User: The target is a bacterial DUF4145 domain-containing protein.

Target sequence: MDSELDAARELLKHKFIRAAGAIAGVVLEKHLHEVCGAHNITLTKKNSTIADLNEALKNASVIETPQWRFHQHLADIRNLCDHNKKVEPSVDQVNDLIEGVSKVTKTVF

Starting minibinder sequence: MKISKKELKKLVEKVLKENEIEIDIDMPDNDEEIDFDNEKLGKEIDSYLSIIVDYAMAKKKYGKDSKGLKKEIVELAKLVQ

In silico complex, binder last:
């Protein structure tokens, strides 16, 4: 967990913006998936996205609207990091993603 | 903006290790710097790294063949040689 976010921070230092965001997204997705498992939430999709996991947690009342909105914001930044997107996120946006993911991994169980 | 070839290989190794992938990485492993005076080169490296992350996730989650992952790593190695 810590080493993955450290890798994302290193990538961002070298201006590998999309790669940094992609790794932060991996961490967030893995964590939210684990939280769903811990709360016995059944996921119907084979390939749940961050948005799918976030919605499942909200529907199960594991998180409330403010947390749901925060996680959705992080997911939106991650989606900008997709190599097929024309609009590149800023360094500041990806830094917010990385630190936001760090907060989620420490506060949402 | 500068990164050594060794540091870049180490970042790729971290991505693979975190996704529990055991693939031999044939990339330059020396202290020679990769110079980003050419912004285009930096963007290309970033693109390959993000694709490598996506492929590593797909291999872990869906058991997908590692052929595409190996190809992208080879292309990154060619780019930075």
């Amino acid at each position: 967990m810590d080493s993955e976010l450290d890798a994302a921070r290193e990538l961002l230092k070298h201006k590998f913006i999309r790669a940094a965001g992609a790794i932060a997204g991996v961490v967030l997705e893995k964590h939210l998936h684990e939280v769903c498992g811990a709360h016995n939430i059944t996921l119907t999709k084979k390939n749940s996205t961050i948005a799918d996991l976030n919605e499942a947690l909200k529907n199960a009342s594991v998180i409330e609207t403010p947390q749901w909105r925060f996680h959705q914001h992080l997911a939106d930044i991650r989606n900008l990091c997709d190599h097929n997107k024309k609009v590149e996120p800023s360094v500041d946006q990806v830094n917010d993603l990385i630190e936001g993911v760090s907060k989620v991994t420490k506060t949402v169980f | 903006m500068k990164i050594s070839k060794k540091e870049l290989k180490k970042l790729v190794e971290k991505v693979l290790k975190e996704n529990e992938i055991e693939i031999d990485i044939d990339m330059p492993d020396n202290d020679e710097e990769i110079d980003f005076d050419n912004e285009k080169l930096g963007k290309e490296i970033d693109s390959y790294l993000s694709i490598i992350v996506d492929y590593a996730m797909a291999k872990k989650k869906y058991g997908k063949d590692s052929k595409g992952l190996k190809k992208e790593i080879v292309e990154l190695a060619k780019l930075v040689q």

All structures and binding outcomes here are model predictions rather than measurements.

I'm planning to introduce D46L into the binder. What happens to binding?

Advisor: D46, in binder helix 2, hydrogen-bonds to the backbone of target I17, R18 and A19 and rests against F16 and R18, near E88. With leucine, predicted binding decreases sharply. No reliable pose remains, probably because aspartate caps the exposed backbone NH groups at the start of a target helix and leucine cannot.

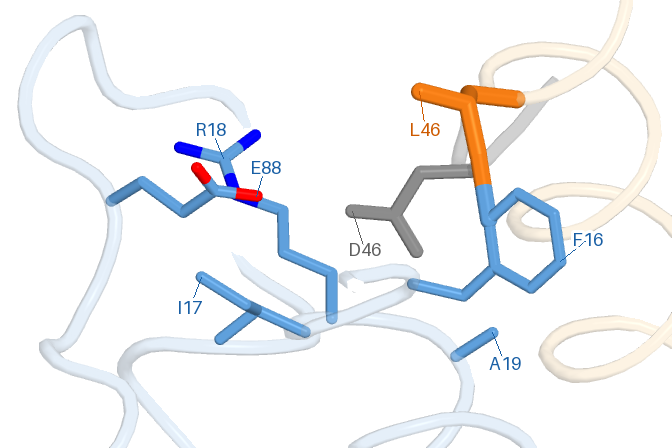
D46L beside target F16, I17, R18, A19 and E88, with the old side chain gray, the new one orange and target residues blue. Dashes in these pictures mark polar contacts in a single prediction; the text counts only contacts that most of the models share.

User: Does V15I tend to improve or spoil binding?

Advisor: V15, in binder helix 1, touches target I23. The mutation is predicted to improve binding greatly and joins the baseline. I15 has no steady target contact in this model, but binder L11 gains target F16 and binder D46 gains target I17, while binder I3 loses F16. The larger side chain may help indirectly by adjusting the packing nearby.

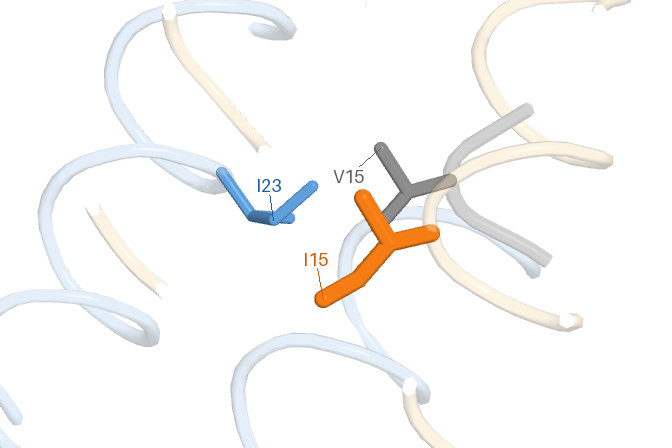
V15I beside target I23.

User: Is V53R an improvement over the baseline?

Advisor: V53, in binder helix 2, sits against target A22 and I23. No, the prediction is a large step backward. The binder has no well-defined placement, which suggests that this small hydrophobic site cannot take a long, charged side chain.

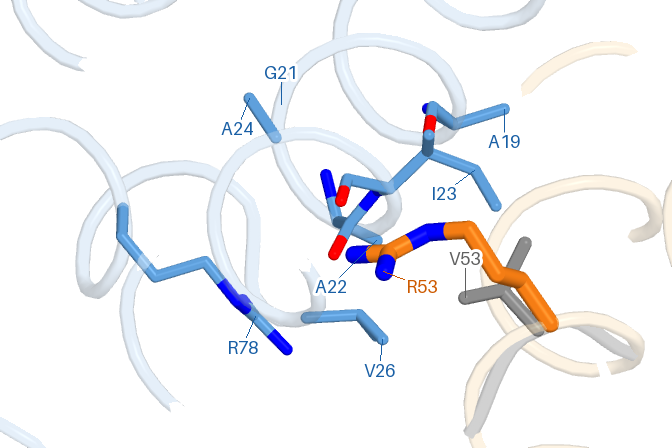
V53R overlaid on the baseline pose, near target A19, A22, I23 and V26.

User: M57R: good idea or bad idea for binding?

Advisor: M57, in binder helix 2, leans on target V26. Good idea: predicted affinity rises substantially, and the mutation is kept. R57 still touches V26, reaches target K30 and forms a salt bridge with target E29. Arginine likely preserves methionine's nonpolar contact while adding a complementary charge at its tip.

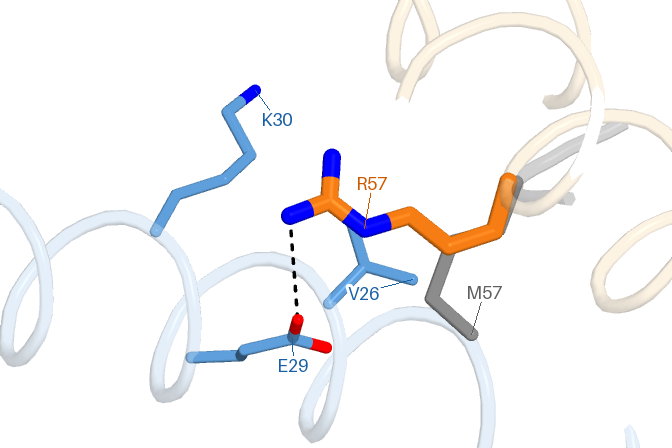
M57R with target V26, E29 and K30.

User: Is G42S/S47Q likely to hurt the interaction?

Advisor: In binder helix 2, G42 grazes target F16 and S47 grazes target H83. Yes, the pair is predicted to hurt badly. S42 still only brushes F16, Q47 contacts H83 and hydrogen-bonds to its backbone, and binder M1 loses target H14. These contacts do not explain so large a drop, and neither mutation can be singled out.

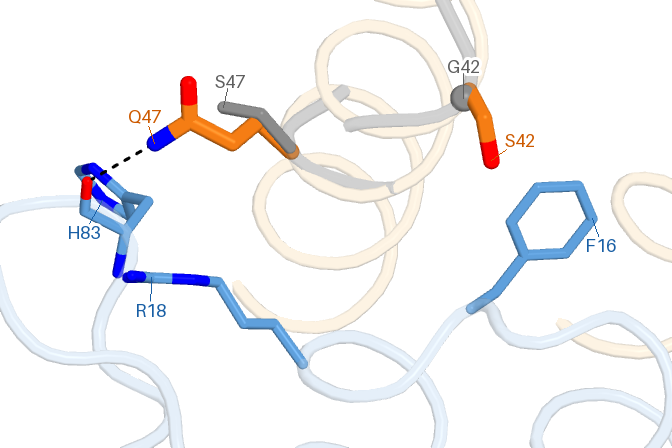
G42S/S47Q with target F16, R18 and H83.

User: What happens to binding if I introduce D46Y?

Advisor: Binder D46 lies against target F16, I17 and R18 and bonds to the backbone of I17 through A19. Modelled binding decreases steeply. No dependable complex emerges, presumably because a bulky ring cannot reproduce the carboxylate's hydrogen bonds.

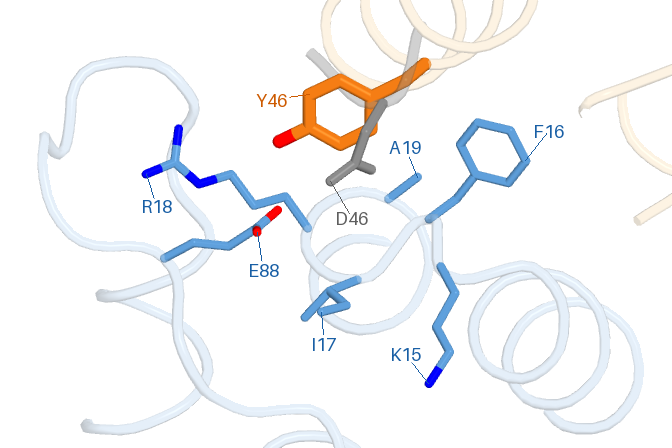
D46Y with target K15 through A19 and E88.

User: Would D54L improve binding or spoil it?

Advisor: D54, in binder helix 2, forms a salt bridge with target R78. Leucine is expected to spoil binding severely. The pose becomes uncertain, perhaps because an acidic side chain suits the surroundings of R78 better than a hydrophobic one.

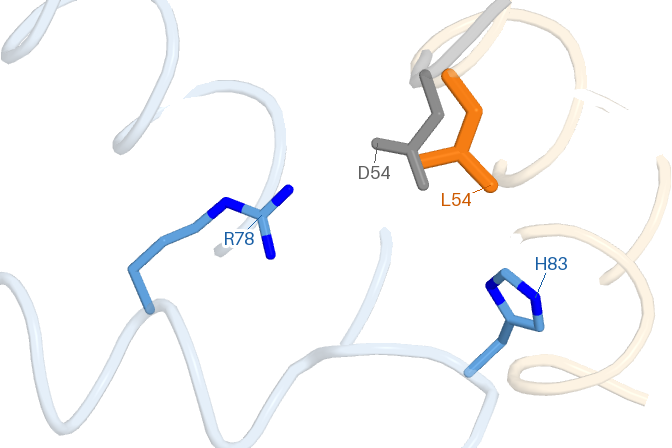
D54L overlaid on the baseline pose, near target R78 and H83.

User: Does K14R/I15Y improve on the baseline?

Advisor: In binder helix 1, K14 pairs with target E10, and I15 now touches target I23. No, it is a big step backward in predicted binding. Both new residues keep those contacts, but binder L11 loses target L11 and F16. Tyrosine may be too bulky for the helix to sit closely, though this round does not separate the two mutations.

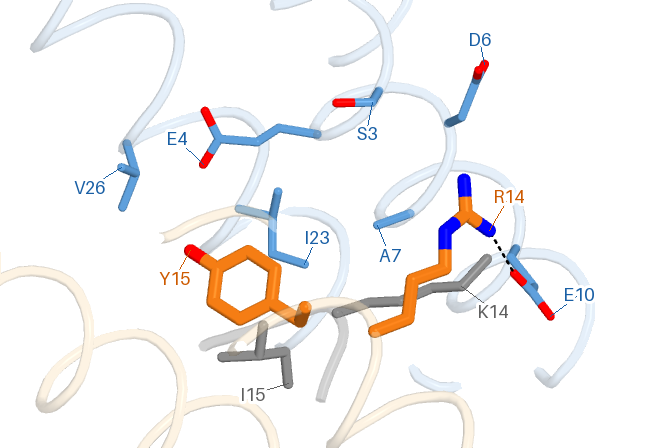
K14R/I15Y with target E4, A7, E10, I23 and V26.

User: N19V/S50L: good idea or bad?

Advisor: N19, in binder helix 1, skims target I23 and V26, while S50, in helix 2, touches target R18. Good idea: computed affinity rises, and both enter the baseline. V19 meets V26, L50 spans target R18 and H83, binder E18 reaches target V27, and binder E20 pairs with target K30. Added hydrophobic contact from either mutation may outweigh the losses, which include binder D54's salt bridge to target R78.

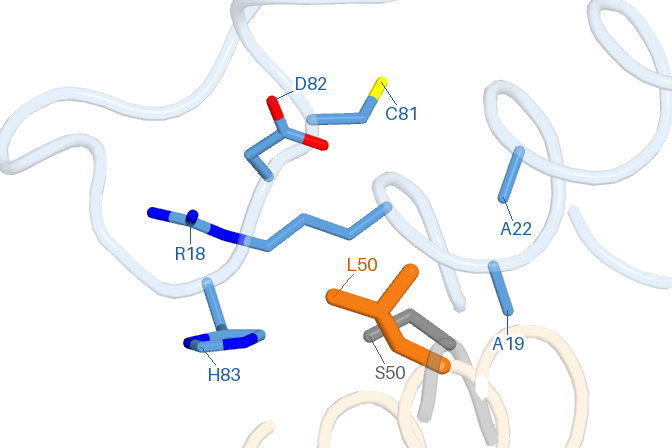
S50L with target R18, A19, A22 and H83.

User: Is L49M likely to hurt?

Advisor: L49, in binder helix 2, presses against target F16. Yes, predicted binding suffers greatly. M49 keeps that contact, and binder M1 and L8 also reach F16, but binder K14 and E18 lose their salt bridges to target E10 and K30. The longer side chain may shift how helix 1 sits.

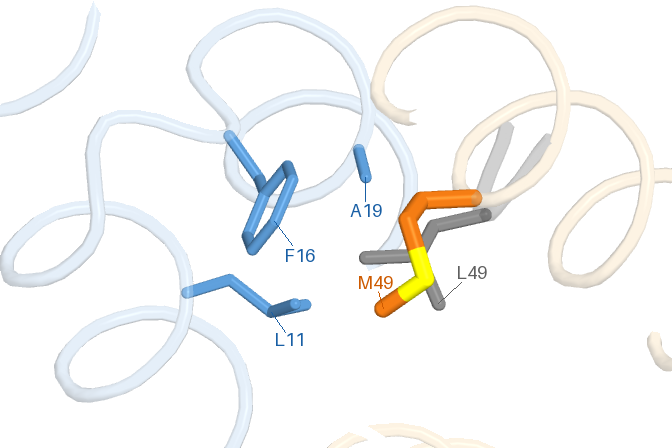
L49M with target L11, F16 and A19.

User: I'm planning on D54A. What happens to binding?

Advisor: In this baseline, binder D54 has only marginal contact with target R78 and H83. Predicted binding decreases sharply, with no trustworthy pose. Such light contacts do not account for that, but the results for alanine and leucine together suggest that negative charge here matters even without a steady salt bridge.

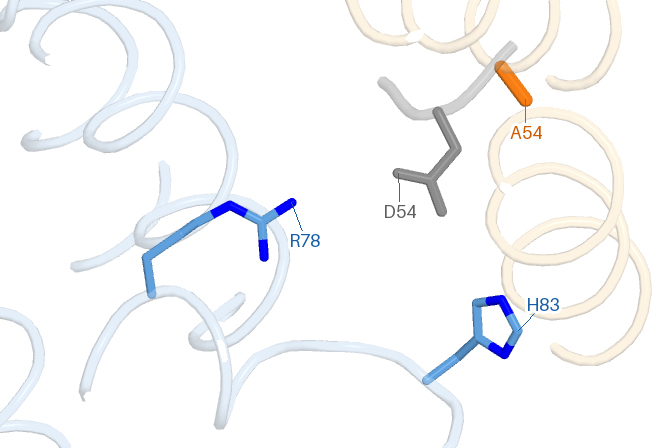
D54A overlaid on the baseline pose, near target R78 and H83.

User: On the current baseline, does D46Y improve or spoil binding?

Advisor: Binder D46 still holds the backbone of target I17, R18 and A19. Tyrosine again spoils modelled binding badly and leaves the placement unresolved. The packing gained elsewhere apparently cannot replace the helix cap.

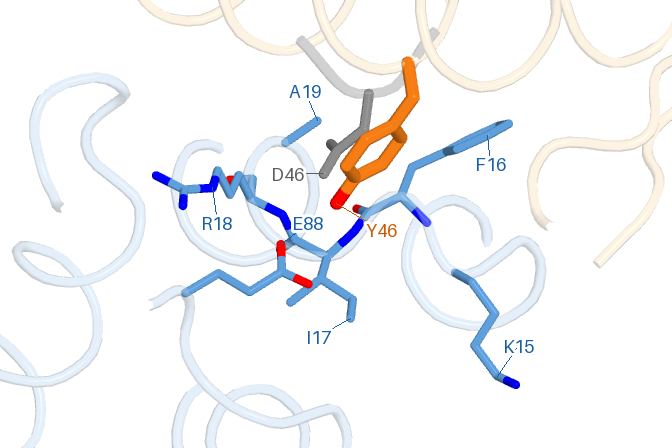
D46Y overlaid on the baseline pose, near target F16 through A19.

User: Is I23V an improvement?

Advisor: The binder's I23 lies in a loop and makes no lasting contact with the target. No, it is predicted to be on par, so the baseline stays. Valine makes no lasting contact either, which is probably why the trim matters little.

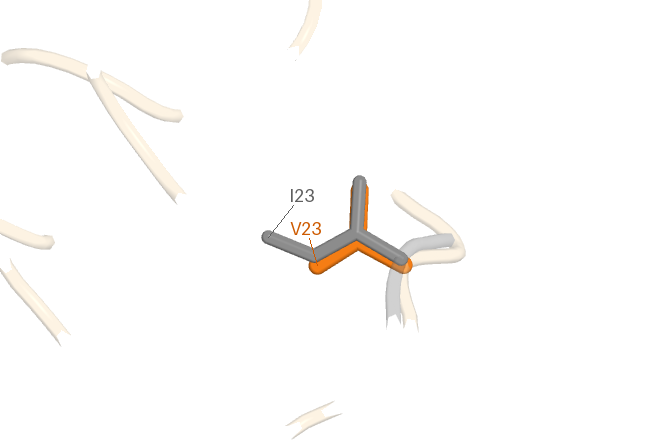
I23V, with no target residue close enough to show.

User: I3Y/L50F: good or bad idea?

Advisor: I3, in binder strand 1, touches target H14, and binder L50 touches target R18 and H83. Bad idea; predicted binding drops. Y3 adds target F16, and F50 adds target A22, R78, C81 and D82. However, binder E18 loses its bonds to target K30, and binder V19 leaves target V26. One or both rings may gain local contact at the expense of helix 1.

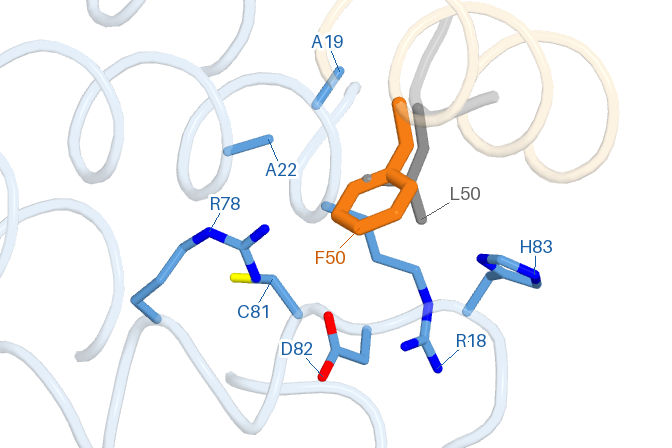
L50F with target R18, A22, R78, C81, D82 and H83.

User: Would K14Y/D46Y hurt the interaction?

Advisor: Binder K14 touches target A7 and pairs with E10, while binder D46 bonds to the target backbone at I17 through A19. Yes, the computed loss is large, and no convincing pose remains. D46Y does this alone, so the effect of K14Y is unknown.

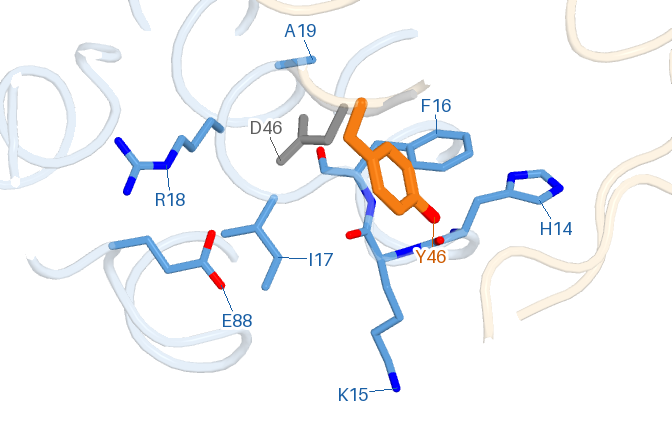
D46Y overlaid on the baseline pose, near target H14 through A19.

User: Suppose I introduce D46M. What happens to binding?

Advisor: Binder D46 makes those same backbone bonds while nestled against target F16 and R18. Predicted binding decreases heavily, again without a settled pose. Flexible methionine fares like leucine and tyrosine, which points to the missing carboxylate more than to shape alone.

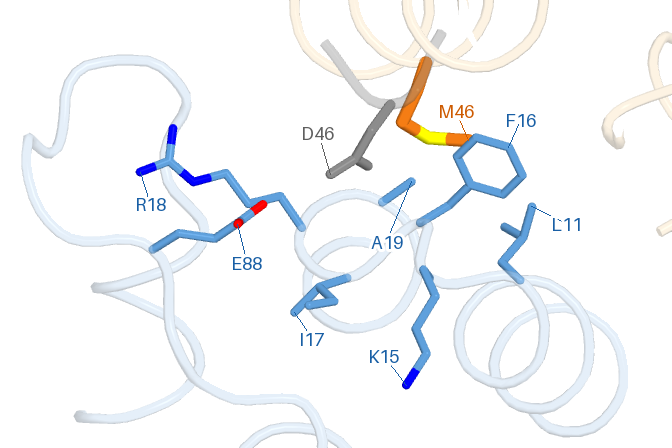
D46M with target L11, F16, I17, R18 and A19.

User: Does E18Y/I45W tend to improve or spoil binding?

Advisor: E18, in binder helix 1, touches target E4 and V27 and holds K30 through a salt bridge and a backbone hydrogen bond. I45, in helix 2, touches target F16. The pair is predicted to spoil binding severely. Y18 contacts target E4, V26 and V27 but not K30, and W45 stays on F16. Binder E20 also loses K30, while binder L11 and V19 lose F16 and V26. Lost charge pairing and added bulk could both contribute.

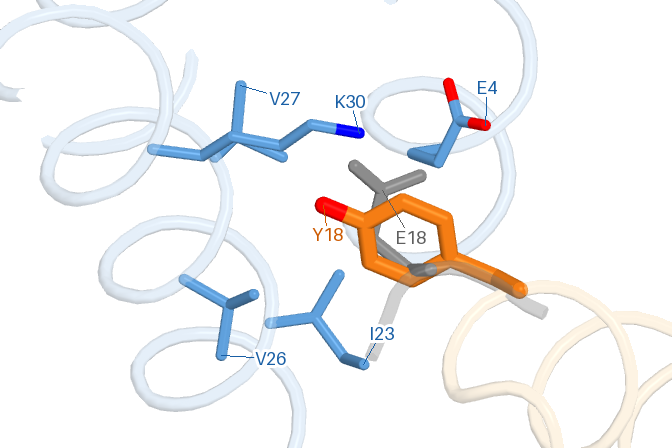
E18Y with target E4, I23, V26, V27 and K30.

User: Is K2H an improvement over the baseline?

Advisor: K2, in binder strand 1, only brushes target H14. No, modelled binding is on par, and the mutation is not kept. Histidine makes the same glancing contact, so this position seems to contribute little.

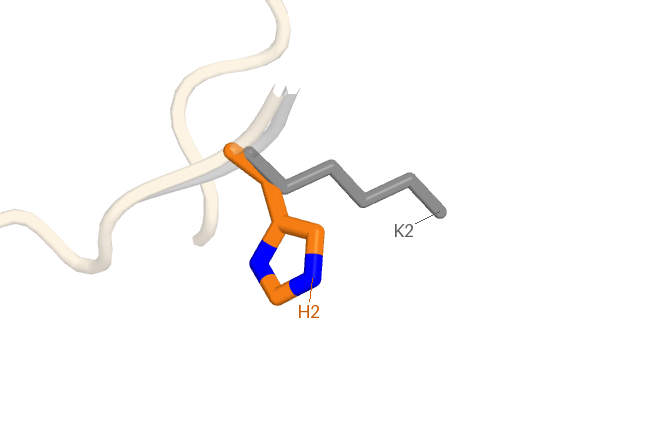
K2H, with no target residue near enough to draw.

User: K61E: good idea or bad idea?

Advisor: K61, in binder helix 2, forms a salt bridge with target E29 and touches target N47. Neither, really: predicted binding holds steady, and the baseline stays. E61 keeps the N47 contact but places a like charge near E29. The original bridge may be dispensable because binder R57 also pairs with E29.

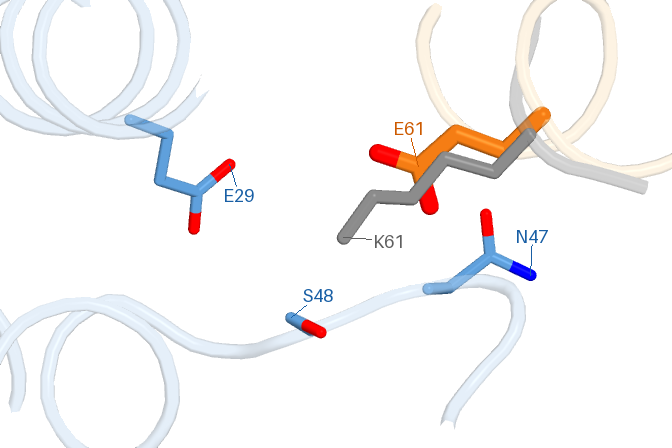
K61E with target E29, N47 and S48.

User: Which design ranks best overall, and what does this target want from a binder?

Advisor: The best carries V15I/N19V/S50L/M57R. It has a confidently modelled interface and is predicted to bind far better than the start.

Its sequence: MKISKKELKKLVEKILKEVEIEIDIDMPDNDEEIDFDNEKLGKEIDSYLLIIVDYARAKKKYGKDSKGLKKEIVELAKLVQ

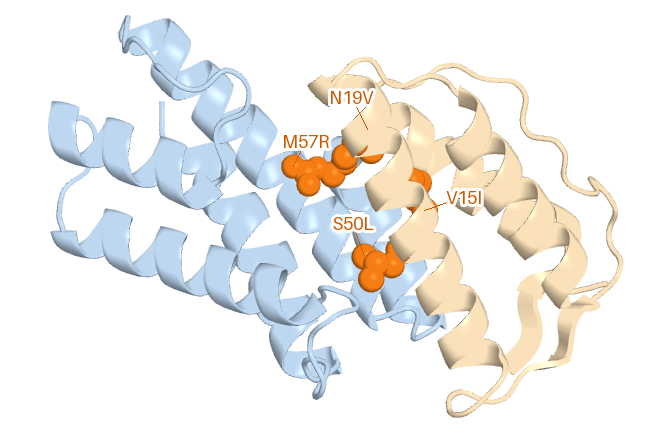
The final complex, with the target pale blue, the binder pale orange and the side chains of V15I/N19V/S50L/M57R as orange spheres.

The predictions favor aspartate at binder position 46, to cap the target backbone at I17 through A19, and at 54, near target R78. Every replacement tried at either site costs the pose. They also favor arginine at 57, where one side chain can lie along target V26 and pair with E29.

For the hydrophobic surface, they favor branched aliphatic residues on the binder: L49 against target F16, V53 against target A22 and I23, and I15 against target L11 and I23. Binder V19 and L50 are favored as a pair, the first on target V26 and the second on R18 and H83. The salt bridges from binder K14 to target E10, and from binder E18 and E20, to target K30 look worth keeping, although no round isolates them.

Binder positions 2, 23 and 61 tolerate the mutations tried. The predictions argue against arginine at 53, methionine at 49, G42S/S47Q and the double mutations that bring large aromatic rings to the interface, even where these add contacts.